# Mutating a nanobody against Sporocytophaga TonB

The nanobody covered a surface of the energy transducer TonB from Sporocytophaga made up of a helix, the loop after it and the exposed edge of a β-strand. All structures and binding effects here came from a prediction model, not from laboratory tests.

Target: MFRFILLFILILPVKTFGQNYKAAESSADSIIPATFKGDLQKFLVKTLKYPPEAVKEGIQGKVVVAFSVDTNGVISNPRVEKSVHESLDNEALRLIRLMPPWNPATQNGKTVMSEKSFPVIFRVTEK

Starting nanobody: QVQLQESGGGLVQPGGSLRLSCAASGTLSDKYFVGWYRQAPGKERELVASILGNAIEIYAESVEGRFTISRDNVKNTLYLQMNSLKPEDTAMYYCRDSYTDSWGQGTQVTVSS

Modelled complex:
Amino acid sequence: MFRFILLFILILPVKTFGQNYKAAESSADSIIPATFKGDLQKFLVKTLKYPPEAVKEGIQGKVVVAFSVDTNGVISNPRVEKSVHESLDNEALRLIRLMPPWNPATQNGKTVMSEKSFPVIFRVTEK
Amino acid sequence: QVQLQESGGGLVQPGGSLRLSCAASGTLSDKYFVGWYRQAPGKERELVASILGNAIEIYAESVEGRFTISRDNVKNTLYLQMNSLKPEDTAMYYCRDSYTDSWGQGTQVTVSS
Repeated sequence: MFRFILLFILILPVKTFGQNYKAAESSADSIIPATFKGDLQKFLVKTLKYPPEAVKEGIQGKVVVAFSVDTNGVISNPRVEKSVHESLDNEALRLIRLMPPWNPATQNGKTVMSEKSFPVIFRVTEK
Repeated sequence: QVQLQESGGGLVQPGGSLRLSCAASGTLSDKYFVGWYRQAPGKERELVASILGNAIEIYAESVEGRFTISRDNVKNTLYLQMNSLKPEDTAMYYCRDSYTDSWGQGTQVTVSS
């Protein structure tokens, strides 16, 4: 009786309950990352510039800016995680500071604070 | 209007590589970003990689270091080299020229063991 009640509850809802429990655990462990809200390509073309002094001096490379996105999508603490040169670093930081609020990250359907990394690669091409 | 056609998708194992191509019927803009988007089932399209001329490349954080965008202005073709593929990269991949707001029909990438 005791085992059959648990097995029948667990067997009938155990396949559903065990699968639901595993699905709920997987769902609880998963996070949907924060995303830029709107048309990122069009925002970039209006905002991001190759600094003219960097072009003139042949300065190029990958800058990585990190920042926090809160539960309302507000960006805070923009910082250079991978530096190349002051001119490129400042331009990448400027881009992030001008971004509108993002779609915040979610976990189990609830918004959560998250960290984002935004790499920008500047290339001086003579091809 | 520029017409865009993607190719190079397919089924690949985790850790594998694919190279996507996007052929344009005319000149791809060099003053606007052109790039790759992807859409997994039940999700919105997301920007994967974007390039302005040959000067500035932007990547989604989830693909940084694994994917490389490039363009061939003689062939009017945009490429996406996709390395170290993961199951979460499974999606329909679309090419976009943001100047003309032109989209391709997409090419399916499936990463599965």

Numbering is sequential along each chain, without an antibody scheme. All mutations were in the nanobody, and each variant was compared with the parent sequence, the best design up to that point.

## 1. R96L and D101M

In CDR3, R96 formed a salt bridge with target D39 and hydrogen-bonded to target Q41, while D101 had no steady contact. The variant was predicted to bind much more weakly and was dropped. No reliable pose emerged, so blaming the loss of arginine's polar contacts is only an inference.

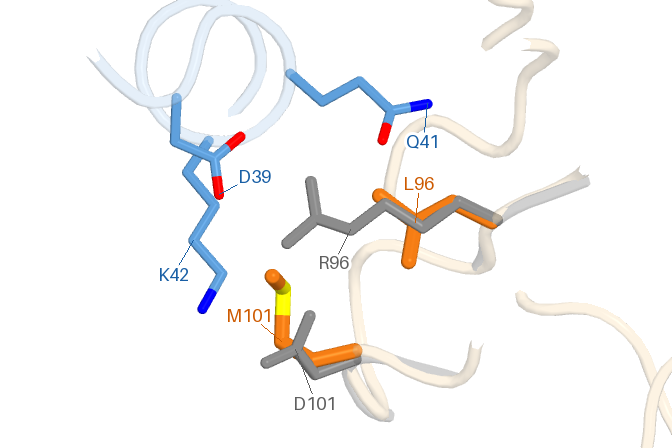
R96L and D101M overlaid on the parent's pose near target D39, Q41 and K42, with old side chains gray, new ones orange and target residues blue. Here and below, any dashes link polar atoms that lie close in one sampled model; the text counts only contacts that most of the models share.

## 2. L52I and E57F

In CDR2, L52 had no steady contact. E57 paired its backbone with target I121, lay against I121 and R123, and formed a salt bridge with the latter. The mutations were expected to enhance affinity, and both entered the parent sequence.

I52 now packed against target L44 and V45, while F57 kept the backbone pairing and packing. Added hydrophobic burial may have outweighed the lost salt bridge.

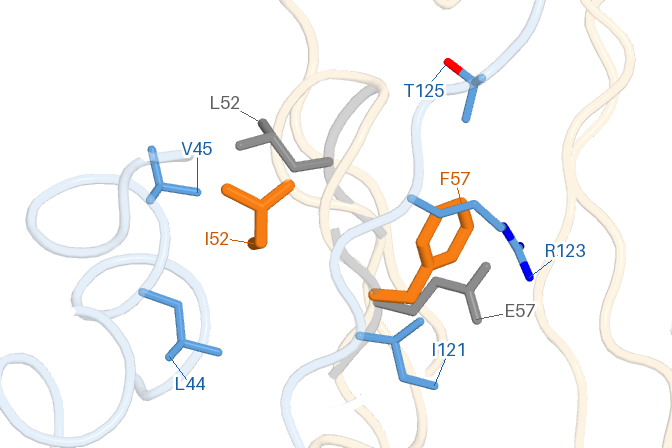
E57F and L52I with target L44, V45, I121 and R123.

## 3. F33W and F57T

CDR1 residue F33 touched target V45 and made a backbone hydrogen bond to Q41; F57 rested on target I121 and R123. This pair was expected to hurt badly and was discarded. The model could not place the nanobody with confidence. Tryptophan may have crowded the helix, or threonine may have covered too little of the strand.

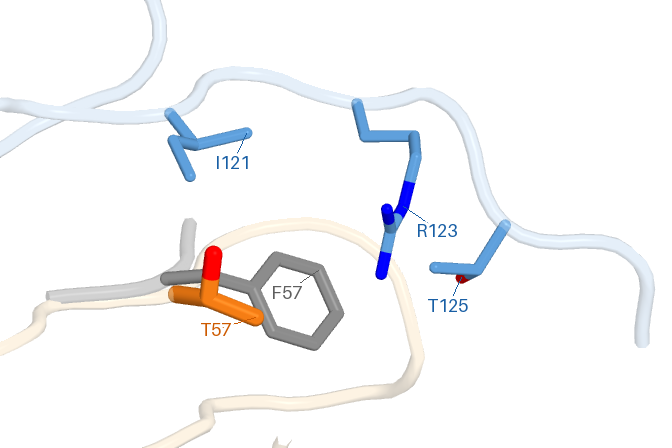
F57T overlaid on the parent's pose beside target I121 and R123.

## 4. I58Y, R96Q and S98A

I58 sat among target L44, L48, F118 and V120, R96 paired with target D39, and S98 touched target Q41. Predicted affinity fell sharply, so the parent stayed.

The pose shifted, with Y58 against target L40 and F118 and the backbone bond to target R123 gone. Q96 offered D39 only a hydrogen bond, and A98 grazed the helix. Tyrosine may have been too bulky for isoleucine's hydrophobic niche.

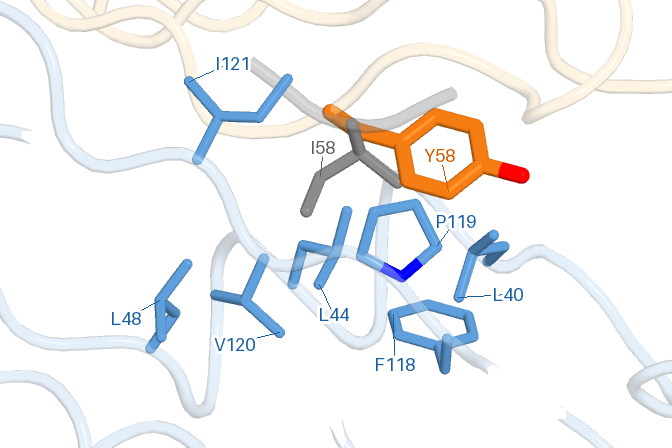
I58Y with target L40, L44, L48, F118 and V120.

## 5. F33A, A55R and Y99R

F33 lay against target V45, A55 touched target Y50 and paired backbones with R123, and Y99 had no steady contact. The variant was predicted to bind more tightly and became the parent sequence.

A33 packed on target Q41. R55 kept alanine's contacts and added a hydrogen bond to the target V124 backbone, while R99 remained unengaged. Less bulk at 33 or longer reach at 55 could explain the gain.

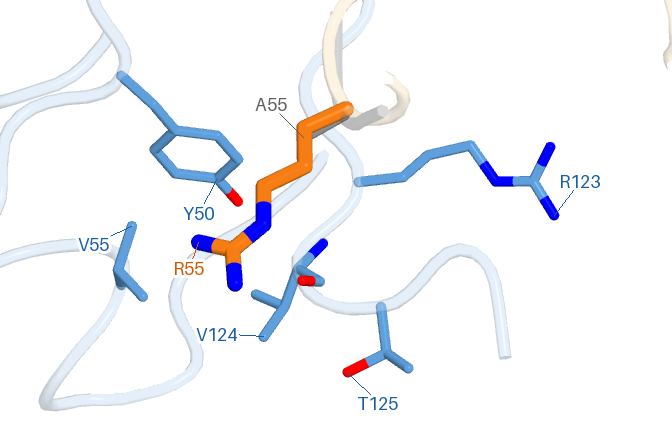
A55R with target Y50, R123 and V124.

## 6. R55I and F57T

R55 contacted target Y50, R123 and V124, and F57 covered target I121 and R123. Replacing both was expected to reduce affinity greatly, and neither mutation was kept.

Backbone pairing survived, but I55 lost the bond to V124 and T57 lost the side-chain packing. F57T had now featured in two large setbacks, suggesting that the strand favored a broad side chain here.

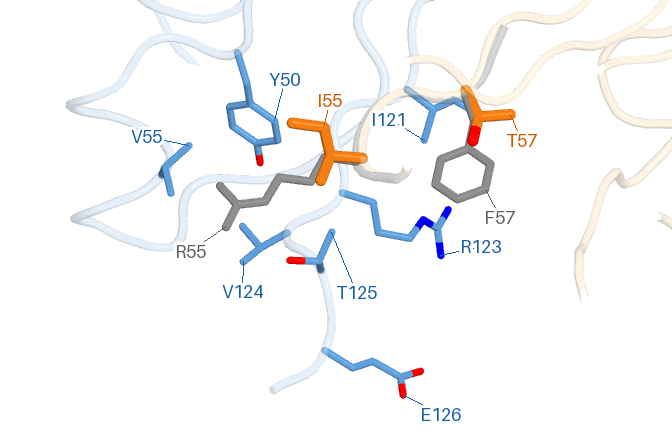
R55I and F57T with target Y50, I121, R123 and V124.

## 7. V34Y and G53R

V34 only brushed target Q41, and G53 made no steady contact. These mutations were expected to help, and both were carried forward.

Y34 stayed peripheral, but R53 hydrogen-bonded to the backbone of target V45 and L48, despite the like charge of K49 nearby. Arginine suits the exposed carbonyls at a helix end, making it the likelier contributor, though it was not tested alone.

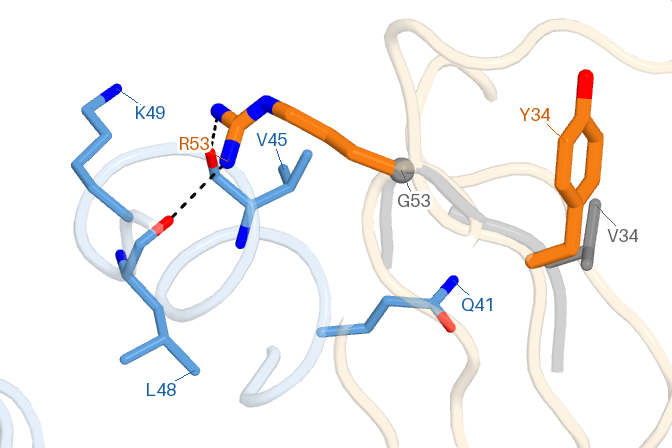
G53R and V34Y with target Q41, V45, L48 and K49.

## 8. Y32F, R53K and S98G

Y32 grazed target V45, R53 held the target backbone at V45 and L48, and S98 touched target Q41 and made a backbone bond to K42. Weaker binding was predicted, leaving the parent in place.

F32 lost contact, and K53 and G98 scarcely reached the target. Lysine preserved the charge without the hydrogen bonds, hinting that arginine's forked tip mattered.

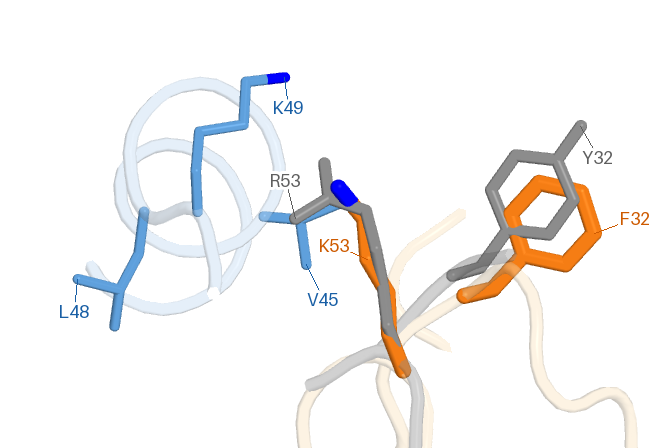
R53K and Y32F with target V45, L48 and K49.

## 9. Y59D and T100I

Y59 packed on target I121, and T100 made a backbone hydrogen bond to target K42. The pair was expected to hurt and was set aside.

D59 merely skimmed target P119, I100 lost contact, and the salt bridge from nanobody E64 to target K62 disappeared. A short acid was probably a poor cover for the hydrophobic I121.

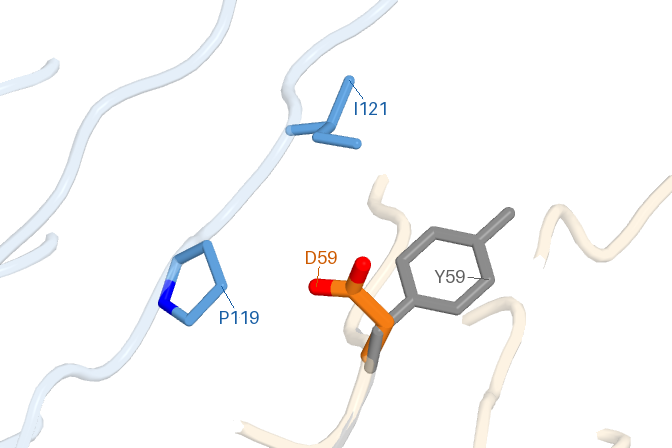
Y59D with target P119 and I121.

## 10. A33P and R53A

A33 rested on target Q41 and V45, while R53 bonded to the helix end. The model predicted much weaker binding, and the parent was retained.

P33 kept alanine's contacts, but A53 reached nothing and nanobody I52 lost target V45. Removing arginine's bonds probably contributed, although proline may also have strained CDR1.

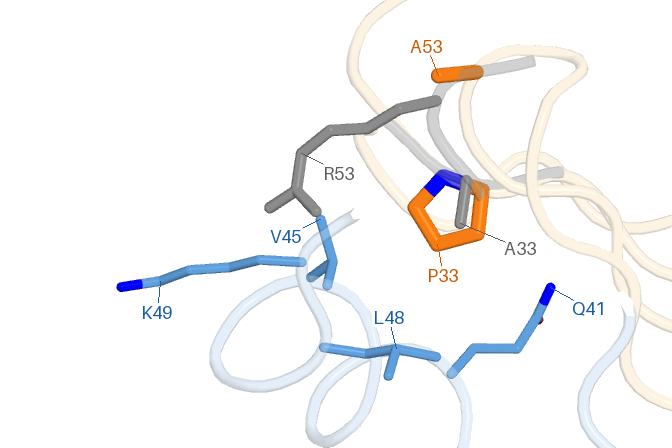
A33P and R53A with target Q41, V45 and L48.

## 11. Y34W, G35M and R53I

Y34 brushed target Q41, G35 bonded to it through the backbone, and R53 engaged target V45 and L48. A large drop in affinity was expected, so none was adopted.

W34 made no steady contact, M35 packed on Q41, and nanobody A33 lost its helix contacts. I53 could not supply side-chain hydrogen bonds, and the bulkier CDR1 may have fitted less well.

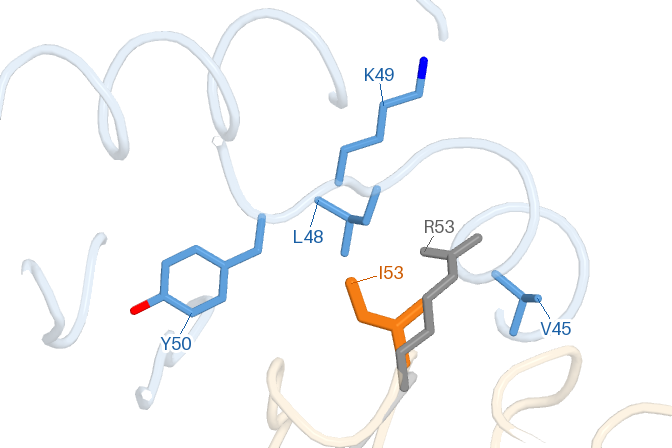
R53I with target V45, L48, K49 and Y50.

## 12. R55I and S98Q

In this parent, R55 touched target Y50 and paired with R123, no longer bonding to V124. S98 contacted target Q41 and K42. The variant was predicted to bind more weakly and was not kept.

I55 preserved arginine's contacts, while Q98 packed on both helix residues without the backbone bond to K42. Hydrogen bonds around Q41 rearranged, but the contacts gave no clear explanation.

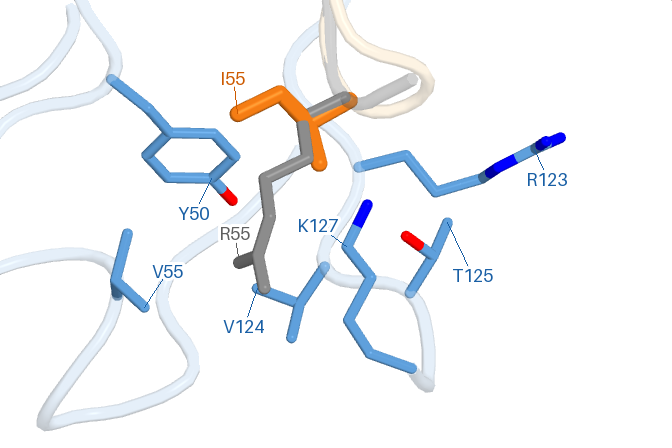
R55I with target Y50 and R123.

## 13. R53L, I56L and I58V

R53 bonded to the helix end, I56 nestled against target L48, K49, Y50 and F122, and I58 touched target L44, F118 and V120. Together, the mutations were expected to reduce affinity, and the parent stood.

L56 kept the same partners, but L53 only grazed L48 and V58 no longer reached V120. Lost hydrogen bonds and looser packing were both plausible causes.

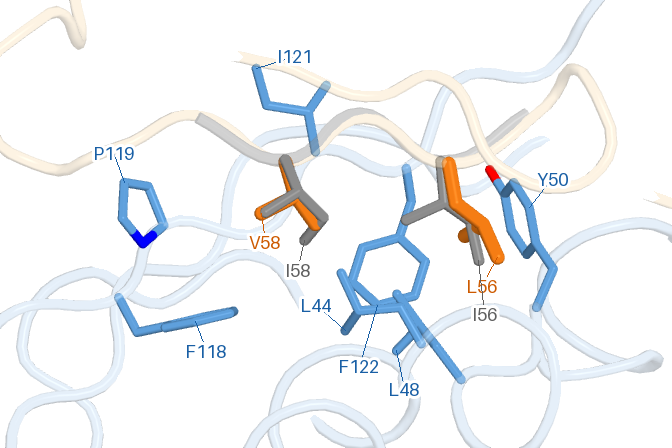
I56L and I58V with target L44, L48, Y50, F118 and F122.

## 14. F57W, R96F and S98L

F57 covered target I121 and R123, R96 engaged target D39 and Q41, and S98 met target Q41 and K42. This set was expected to hurt and went no further.

W57 retained phenylalanine's contacts and L98 extended to target V45, but F96 barely met Q41. As with leucine and glutamine at 96, removing the charge that paired with D39 may have been costly.

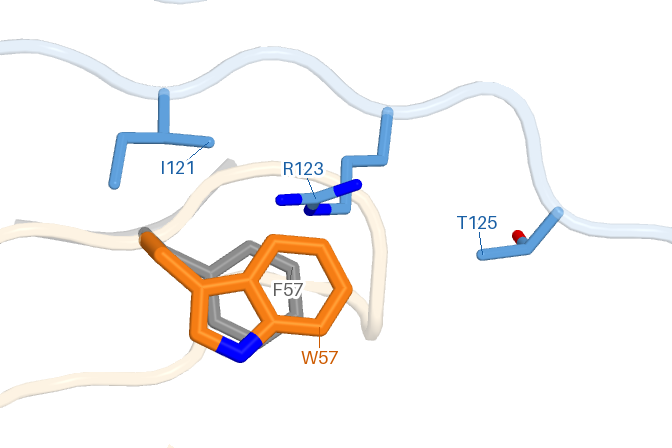
F57W with target I121 and R123.

## 15. R55M, I56Y and I58R

R55 paired with the target strand, while I56 and I58 filled the hydrophobic patch between helix and strand. Far weaker binding was predicted, and the variant was dropped.

The nanobody moved to a different pose: M55 paired backbones with target E115, Y56 lay against target I31, A105, V112 and S114, and R58 approached the like-charged target K110. The original patch probably could not accommodate the extra bulk and charge.

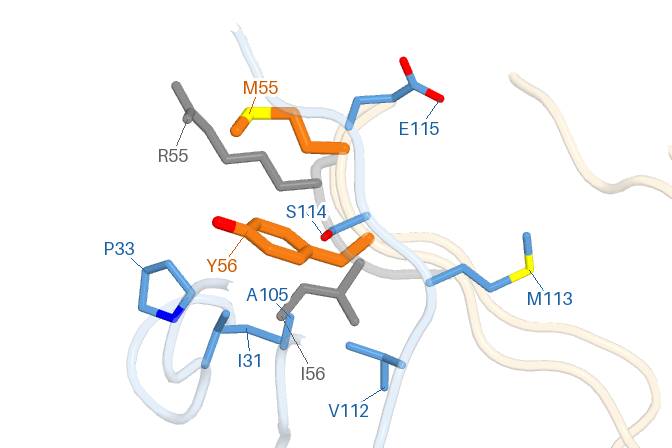
I56Y and R55M, with the parent laid onto the new pose, near target I31, A105, V112, S114 and E115.

## 16. R55K and S98I

R55 contacted target Y50 and R123, and S98 contacted target Q41 and K42. Predicted affinity was essentially unchanged, so the parent remained.

K55 kept arginine's contacts, and I98 exchanged the backbone bond for packing that reached target V45. Both mutations may have been tolerated, or their effects may have cancelled.

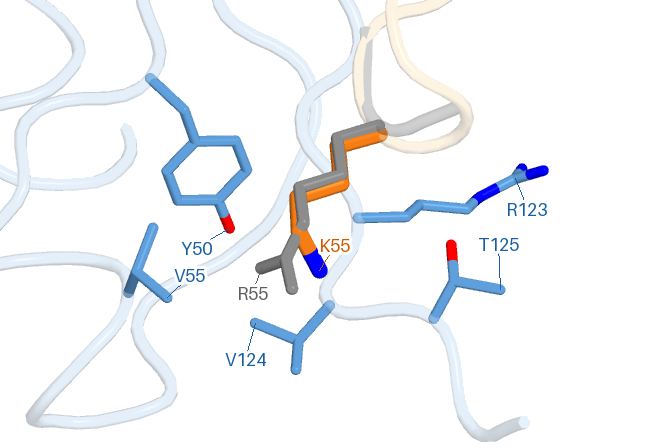
R55K with target Y50 and R123.

## What the target wanted

The best design came from variant 7. It carried F33A, V34Y, L52I, G53R, A55R, E57F and Y99R, and was predicted to bind much more tightly than the starting nanobody, with a confidently modelled interface.

Final nanobody: QVQLQESGGGLVQPGGSLRLSCAASGTLSDKYAYGWYRQAPGKERELVASIIRNRIFIYAESVEGRFTISRDNVKNTLYLQMNSLKPEDTAMYYCRDSRTDSWGQGTQVTVSS

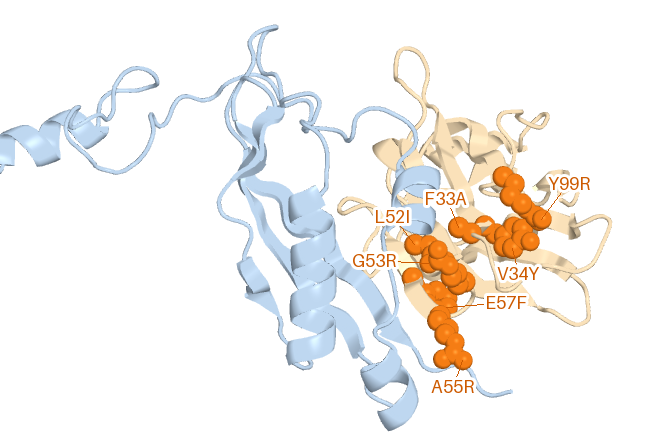
The final complex, with TonB pale blue, the nanobody pale orange and side chains that differ from the start as orange spheres.

The predictions favored a CDR2 whose backbone at 55 and 57 paired with target R123 and I121. Isoleucines at 52, 56 and 58 covered the hydrophobic surface around target L44, V45, L48, F118, V120 and F122, while aromatics at 57 and 59 lay over I121. Polar contacts ringed this core: nanobody R53 with the backbone at the helix end, R96 with target D39, D101 with target K42, and framework E61 and E64 with target K116 and K62.

They also favored small residues at 33 and 35 beside target Q41 and a long, basic side chain at 55, with some latitude at 98. They argued against replacing R53 or R96, putting threonine at 57 or aspartate at 59, and changing the size or charge at 58. Because every variant combined mutations, these preferences remain inferences.